The target is a PilT protein domain protein from Spirochaetia, and the sequence used here may represent a single domain of it.

Target sequence: MKRILIDTNIILDYLMNRDPFFENSKKIIDLCVNNIIECYIAAHTITNLFYILRKYYSYSERKEIILELYKIFTIIPIDDKKINLVLIDKDCKDIEDGLQIECAKEYDLDYIVTRNTSDFFNSKIKAIEHNIFITLIE

The binder is a 117-residue nanobody, numbered sequentially along its chain.

Starting sequence: EVQLVESGGGLVQTGGSLRLSCTASGSLFLFKDMGWYRQVPGTQYELVAGIDNRGSTDYEDSVKGRFTISRDNAKNTLYLQMNSLKPEDTGMYYCAGRRLFRLGLSWGQGTQVTVSS

Here is the predicted structure of the unmutated complex.
Amino acid sequence: MKRILIDTNIILDYLMNRDPFFENSKKIIDLCVNNIIECYIAAHTITNLFYILRKYYSYSERKEIILELYKIFTIIPIDDKKINLVLIDKDCKDIEDGLQIECAKEYDLDYIVTRNTSDFFNSKIKAIEHNIFITLIE
Amino acid sequence: EVQLVESGGGLVQTGGSLRLSCTASGSLFLFKDMGWYRQVPGTQYELVAGIDNRGSTDYEDSVKGRFTISRDNAKNTLYLQMNSLKPEDTGMYYCAGRRLFRLGLSWGQGTQVTVSS
Repeated sequence: MKRILIDTNIILDYLMNRDPFFENSKKIIDLCVNNIIECYIAAHTITNLFYILRKYYSYSERKEIILELYKIFTIIPIDDKKINLVLIDKDCKDIEDGLQIECAKEYDLDYIVTRNTSDFFNSKIKAIEHNIFITLIE
Repeated sequence: EVQLVESGGGLVQTGGSLRLSCTASGSLFLFKDMGWYRQVPGTQYELVAGIDNRGSTDYEDSVKGRFTISRDNAKNTLYLQMNSLKPEDTGMYYCAGRRLFRLGLSWGQGTQVTVSS
């Protein structure tokens, strides 16, 4: 069973029906729901979702969405070690992507699943596009 | 688990109107797509009217202009207004939807609509 980190954007594309990425994001989420793969997210994905979804959902509604995520995803905590590693890394261009990479490293995950692997080009843990990953496990 | 409960079915004469309601036991906003399905005995289920979480609607050709789907997330209720009813509209009507982070459709128990000539 593959153990994967789900990039924040996969979840956003699914929740917000963002074409052309929605269908592949839905397929990844369905694999998680059906326990075909073990699915992980970094803890800061939660706060990112909360902020971004504020335009579409009330505070209580966003809490309900997050509680549904807890039923499917294992949350990897963010600690000061991971934050420091990201902050001192001169090649890190995006702290949120860097924290996802450090979470995937800590849990020795098989892949980071994303719609754009270039965001993770320096990752020790292999990044794979959702459309390619779906083909791999079908 | 969110349960869907239909009401508003019954016996009505040709040309009459009915309004079906589907109340969710939890938050309706968690359904990305919702719809009304019907089954005439001995047939498969068919989608009569659908509505997404942004309000976009879709209708079976035979009901366009006669039926109107709507959703009220604040009341956790989906509606189907059925006007100019015909005997061929007779069947069991089901509320169903695709809930976030769930596989497949969540279905109600159904409500009978019978249109007499």

The site on the target is mostly helical. Hydrophobic residues, including Tyr14, Leu15, Ile29, Ile65 and Ile72, lie alongside polar Asn17, several acidic side chains, and Lys26 and Lys71. All structures and binding outcomes described here are computational estimates, and none has been measured. Each design is made from and compared with the best so far, termed the parent.

## Lys32 to Leu and Leu100 to Pro

In CDR1, Lys32 hydrogen-bonds to the target's Asn17 and the backbone of Tyr14 and Leu15, and lies against Tyr14 and Phe22. Leu100, in CDR3, contacts target Tyr14 and Leu15. The double variant's predicted affinity for the target falls sharply. No reliable bound structure emerges; lost hydrogen bonds or a loop distorted by proline could be responsible.

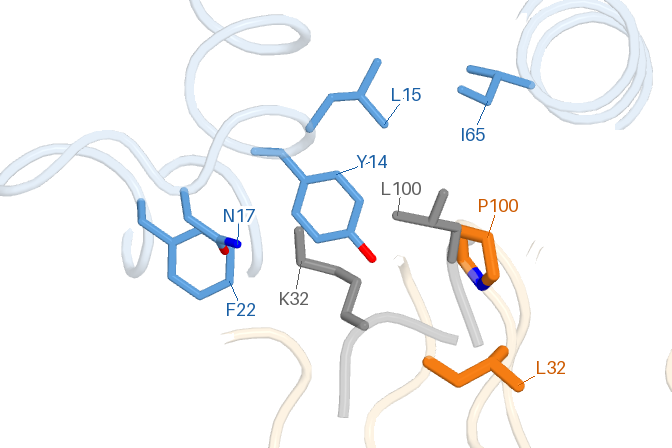
Lys32 to Leu and Leu100 to Pro near target Tyr14, Leu15 and Asn17, with old side chains gray, new ones orange and target residues blue. The close-ups each come from a single predicted structure, whose polar contacts are dashed; only those that persist from model to model count as bonds in the text.

## Leu28 to Met

Leu28, in CDR1, has no persistent contact with the target. Substituting Met leaves the modelled complex essentially unchanged. Methionine finds no partner either, which probably explains the tolerance.

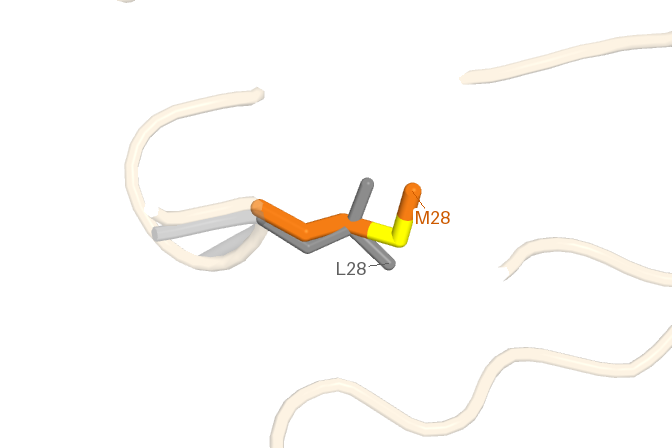
Leu28 to Met, with no target residue near enough to draw.

## Arg54 to Met

Arg54, in CDR2, only grazes target Tyr56. Against the target, the Met form is predicted to perform better than the parent, and it becomes the new parent.

Met54 settles against target Met16, Asn17 and Tyr56, suggesting that this patch suits a flexible, nonpolar side chain better than a charged one. Elsewhere, binder Leu30 gains contact with target Glu64 and Ile65, binder Asp52 hydrogen-bonds to Asn17, and binder Arg99 is no longer close to the like charge of target Lys71.

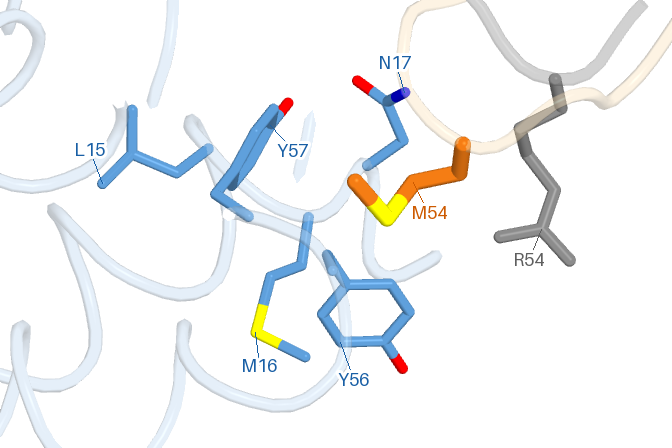
Arg54 to Met beside target Met16, Asn17 and Tyr56.

## Arg99 to Asp and Leu103 to Ile

In the parent's CDR3, Arg99 brushes target Tyr14 and Glu68, while Leu103 rests on target Asp30, Val33 and Asn34. When Asp and Ile are examined here together, predicted binding is greatly diminished.

Asp99 has no stable partner, Ile103 retains only Val33, and target Tyr14 loses its contact with binder Leu100 and its hydrogen bond to binder Phe101. Repulsion between Asp99 and Glu68 may shift the loop, although the branching of isoleucine could also contribute.

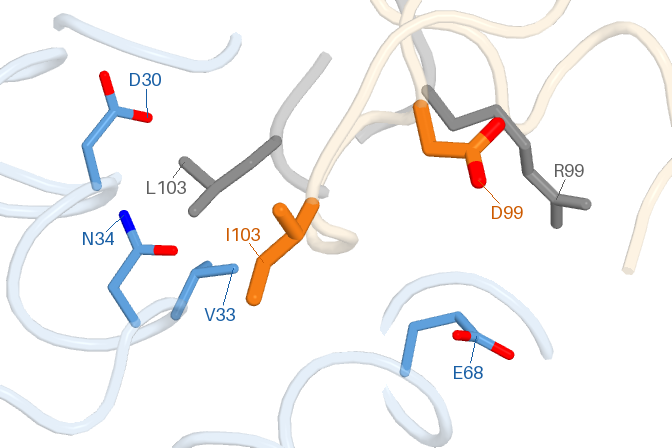
Arg99 to Asp and Leu103 to Ile near target Asp30, Val33, Asn34 and Glu68.

## Phe29 to Tyr and Leu30 to Tyr

These CDR1 neighbors share target Glu64 and Ile65, with Phe29 also reaching Tyr57 and Glu61, and Leu30 reaching Glu68. The paired tyrosines are expected to weaken binding severely. The variant cannot be placed with confidence, so crowding against the target helix is only a possible explanation.

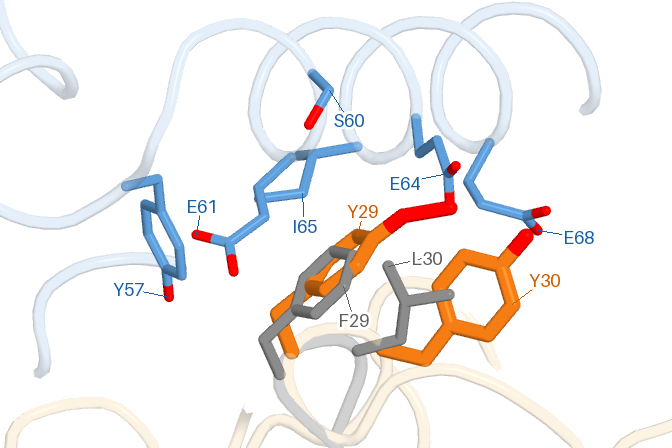
Phe29 to Tyr and Leu30 to Tyr near target Tyr57, Glu61, Glu64, Ile65 and Glu68.

## Lys32 to Leu

In this parent, Lys32 hydrogen-bonds to target Asn17 and the Tyr14 backbone while lying along Tyr14 and Phe22. The Leu variant's computed affinity decreases greatly.

Leucine keeps the aromatic contacts but cannot form the hydrogen bonds, which appear important in this setting. Binder Leu30 and Leu100 also lose touch with target Glu64 and Ile65, respectively.

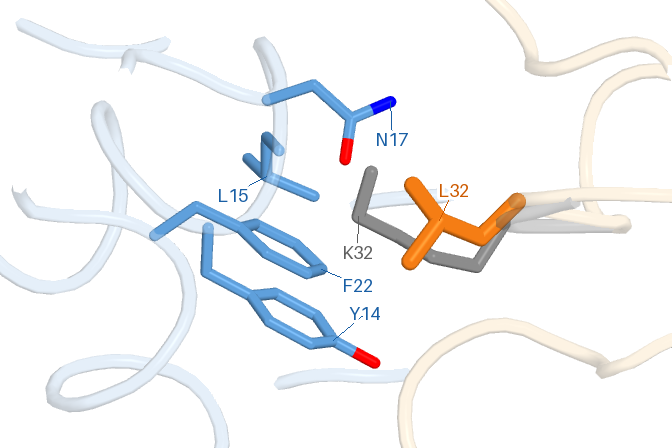
Lys32 to Leu beside target Tyr14, Leu15, Asn17 and Phe22.

## Asn53 to Tyr

Asn53, in CDR2, hydrogen-bonds to the target's Asn17, Tyr57 and Leu15 backbone. The substitution destabilizes the modelled complex.

Tyr53 instead leans on Asn17 and bonds to the backbone of target Met16. Binder Lys32 gains a bond to the Leu15 backbone, but both it and Leu30 lose some packing. The ring seems a poor replacement for a compact amide that bridges neighboring polar groups.

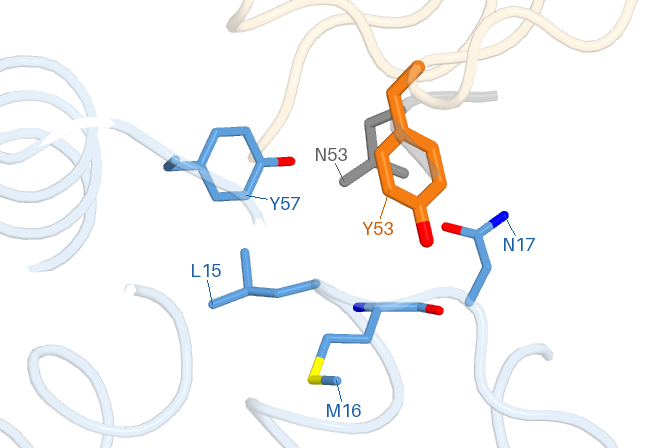
Asn53 to Tyr among target Leu15, Met16, Asn17 and Tyr57.

## Asn53 to Asp and Leu103 to Lys

Asn53 links target Leu15, Asn17 and Tyr57, and Leu103 covers target Asp30, Val33 and Asn34. The doubly substituted form is predicted to perform worse than the parent.

Asp53 bonds only to Asn17, plausibly because a carboxylate cannot donate hydrogen bonds as an amide does. Lys103 loses Asp30 and binder Met54 loses target Tyr56, although binder Lys32 gains a bond to the Leu15 backbone. The cost cannot be assigned to either substitution alone.

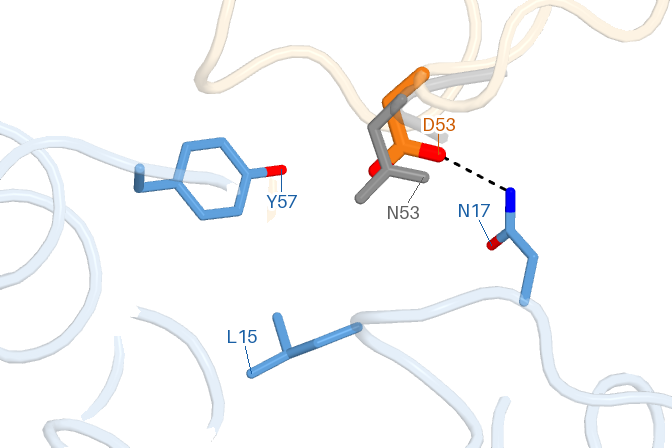
Asn53 to Asp beside target Leu15, Asn17 and Tyr57.

## Arg99 to Lys and Leu100 to Gly

Arg99 has only marginal contact with target Tyr14 and Glu68, whereas Leu100 sits against target Tyr14, Leu15 and Ile65. Modelled binding is strongly diminished by this pair of substitutions. No dependable binding arrangement is found. Since lysine preserves the charge, the likelier cause is glycine, which removes a hydrophobic side chain and loosens the backbone.

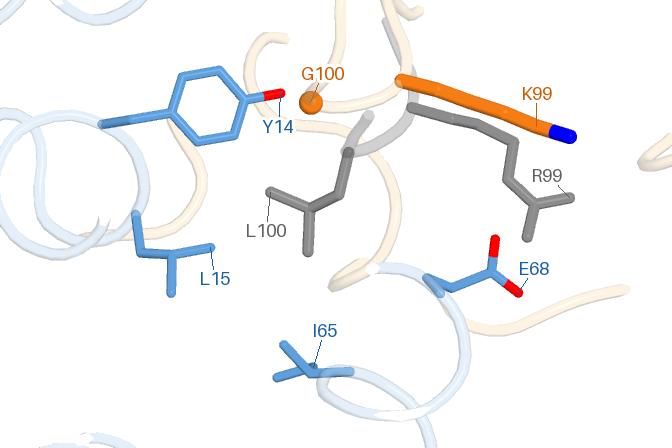
Arg99 to Lys and Leu100 to Gly, overlaid on the parent's pose, near target Tyr14, Leu15, Ile65 and Glu68.

## Phe29 to His and Leu100 to Tyr

Phe29 contacts target Tyr57, Glu61, Glu64 and Ile65, and Leu100 contacts target Tyr14, Leu15 and Ile65. Together, the substitutions are expected to weaken binding.

The contacts do not explain this. Both residues keep their partners, while His29 adds hydrogen bonds to Glu64 and the Glu61 backbone, and Tyr100 to Tyr57 and the Leu15 backbone. Burying polar groups may cost more than these bonds return.

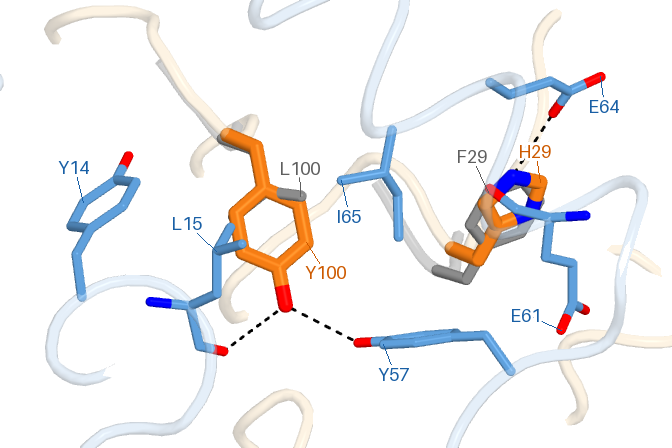
Phe29 to His and Leu100 to Tyr near target Tyr14, Leu15, Tyr57, Glu61 and Glu64.

## Phe101 to Ile

Phe101, in CDR3, nestles among target Tyr14, Leu15, Ile29, Glu68, Leu69, Ile72 and Phe73, and its backbone hydrogen-bonds to Tyr14. The Ile variant's predicted affinity drops steeply, and its placement is uncertain. Hydrophobicity alone seems insufficient, as a shorter, branched side chain probably cannot fill the space occupied by the ring.

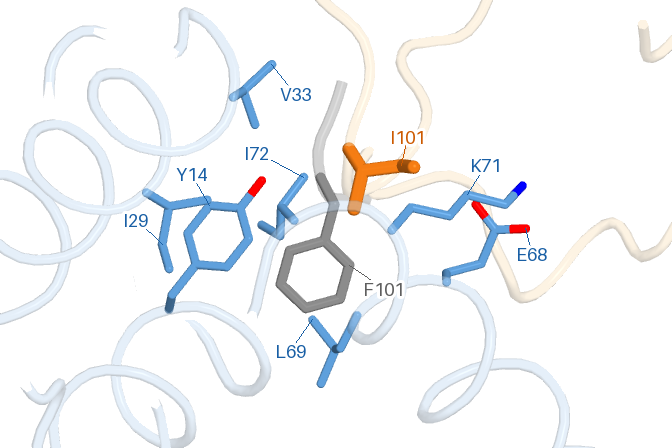
Phe101 to Ile among target Tyr14, Ile29, Glu68, Leu69 and Ile72.

## Leu100 to Tyr and Arg102 to Pro

Leu100 rests on target Tyr14, Leu15 and Ile65, while nearby Arg102 forms a salt bridge with target Glu68, close to the like-charged Lys71. The pair greatly destabilizes the predicted complex, leaving no trustworthy structure. Proline cannot form the salt bridge and may bend CDR3 beside Phe101, but the tyrosine could share the cost.

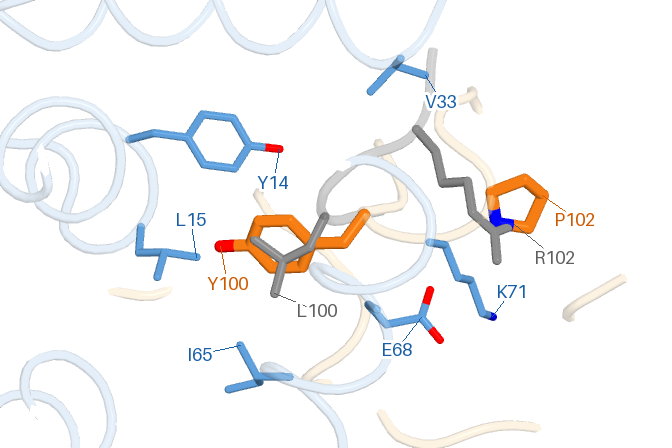
Leu100 to Tyr and Arg102 to Pro, overlaid on the parent's pose, near target Tyr14, Ile65, Glu68 and Lys71.

## Lys32 to Tyr

Lys32 combines hydrogen bonds to target Asn17 and the Tyr14 backbone with packing against Tyr14 and Phe22. The Tyr form is computed to perform far worse than the parent. It has no well-defined position on the target, perhaps because a rigid ring can neither fit here nor reproduce lysine's bonds.

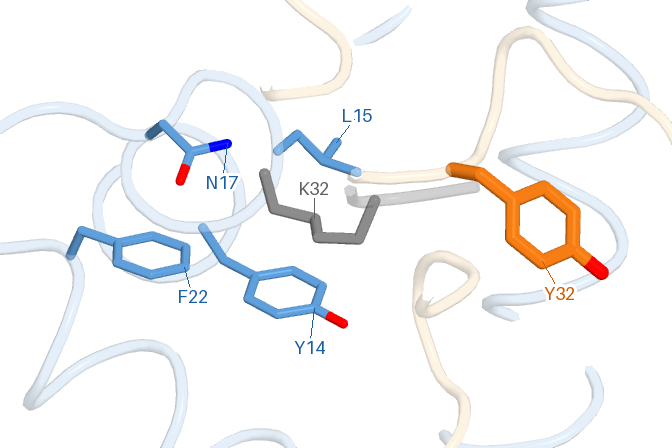
Lys32 to Tyr beside target Tyr14, Leu15, Asn17 and Phe22.

## Phe29 to Ala and Leu103 to Thr

Phe29 spans target Tyr57, Glu61, Glu64 and Ile65, and Leu103 spans target Asp30, Val33 and Asn34. With both side chains shortened, predicted binding is enhanced, and both substitutions pass into the new parent.

Ala29 retains Tyr57 and Glu61, and Thr103 only Asp30, so added contacts do not explain the gain. Less hydrophobic bulk beside acidic residues may let the loops settle more comfortably, though neither substitution is tested alone.

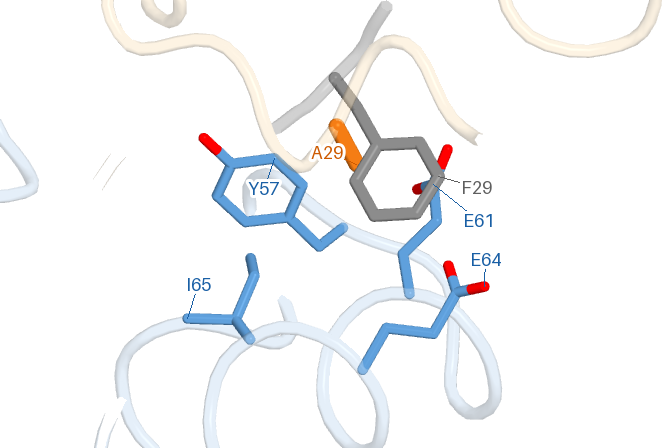
Phe29 to Ala beside target Tyr57, Glu61, Glu64 and Ile65.

## Asp52 to Asn

Asp52, in CDR2, hydrogen-bonds to target Asn17. The substitution is expected to leave binding about as it is, and the parent is retained. Asn52 only skims Asn17, suggesting that the bond contributes little net stability here.

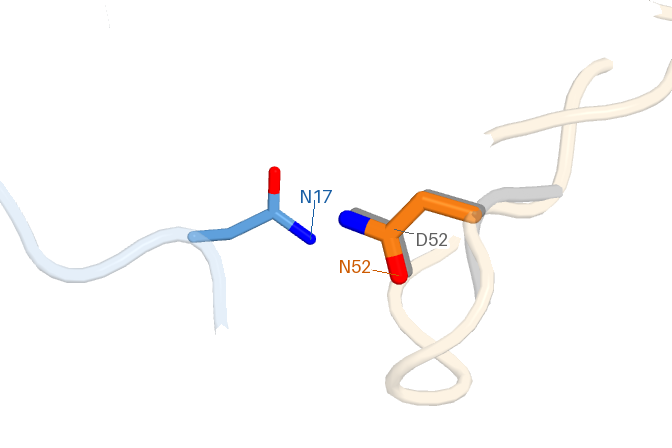
Asp52 to Asn beside target Asn17.

## Lys32 to Leu and Asp52 to Asn

Both parent residues hydrogen-bond to target Asn17, and Lys32 also bonds to the target's Tyr14 backbone and touches Tyr14 and Phe22. The double variant's predicted affinity increases, making it the new parent.

Leu32 lies against target Tyr14, Phe22 and Lys26, and Asn52 against Asn17, although binder Arg98 now approaches the like charge of Lys26. Separately, Leu32 is strongly unfavorable in an earlier parent and Asn52 is neutral. One interpretation is that Lys32 and Asp52 balance each other's charge and are best neutralized together, but the intervening changes at positions 29 and 103 may also matter.

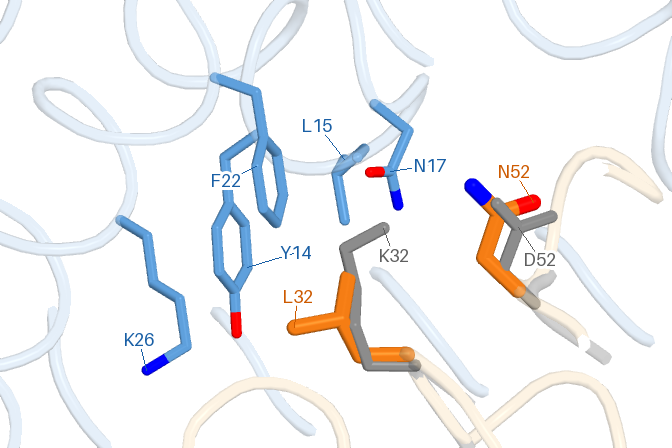
Lys32 to Leu and Asp52 to Asn near target Tyr14, Asn17, Phe22 and Lys26.

## Leu32 to Glu and Leu100 to Gly

Both leucines touch target Tyr14, with Leu32 extending to Phe22 and Lys26, and Leu100 to Leu15 and Ile65. The substitutions severely destabilize the modelled complex.

Glu32 gains a salt bridge with Lys26 and a hydrogen bond to Tyr14, but loses Phe22, and Gly100 scarcely reaches Tyr14. Binder Phe101 loses its backbone bond to Tyr14, and Thr103 its contact with target Asp30. The lost packing and disturbed CDR3 probably outweigh the new polar interactions.

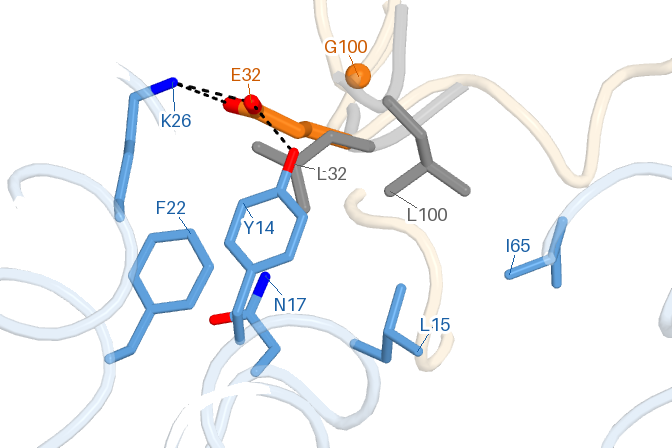
Leu32 to Glu and Leu100 to Gly near target Tyr14, Leu15, Phe22, Lys26 and Ile65.

## Ala29 to Met and Thr103 to Val

Ala29 touches target Tyr57 and Glu61, and Thr103 touches target Asp30. Against the target, the substituted form is predicted to perform far worse than the parent.

Val103 adds contact with target Val33, but Met29 has no lasting partner and binder Leu100 loses target Ile65. Methionine may not fit where alanine sits, or the threonine hydroxyl may be preferable beside Asp30.

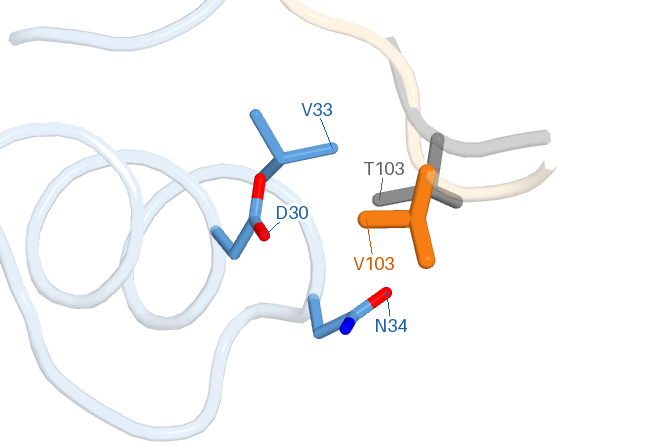
Thr103 to Val beside target Asp30, Val33 and Asn34.

## The resulting interface

The best design overall carries Phe29 to Ala, Lys32 to Leu, Asp52 to Asn, Arg54 to Met and Leu103 to Thr. It is predicted to bind far better than the starting nanobody, and its interface is modelled with confidence.

Final sequence: EVQLVESGGGLVQTGGSLRLSCTASGSLALFLDMGWYRQVPGTQYELVAGINNMGSTDYEDSVKGRFTISRDNAKNTLYLQMNSLKPEDTGMYYCAGRRLFRTGLSWGQGTQVTVSS

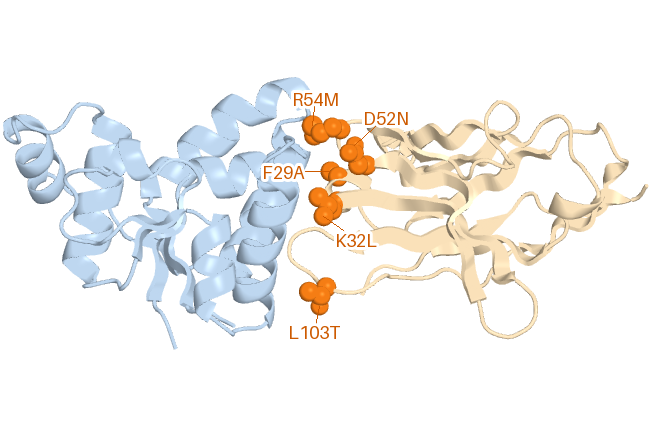
The whole final complex, with the target pale blue, the binder pale orange and side chains that differ from the start as orange spheres.

The predictions favor a hydrophobic anchor in CDR3, with Leu100 against target Tyr14, Leu15 and Ile65, and the aromatic Phe101 reaching Ile29, Leu69 and Ile72. Around it, binder Arg102 pairs with target Glu68, binder Leu30 lies along the same helix, and binder Ser27 hydrogen-bonds to target Glu64. In CDR2, they favor a compact amide at position 53 and a flexible, nonpolar side chain at 54.

Other preferences emerge as pairs: small Ala29 with polar Thr103 beside the target's acidic residues, and aliphatic Leu32 with neutral Asn52. The predictions disfavor tyrosine at 32 or 53 and isoleucine at 101, as well as the combinations that place glycine or proline in CDR3, aspartate at 99, or tyrosines at 29 and 30. On this surface they reward an intact hydrophobic fit more consistently than additional hydrogen bonds or salt bridges.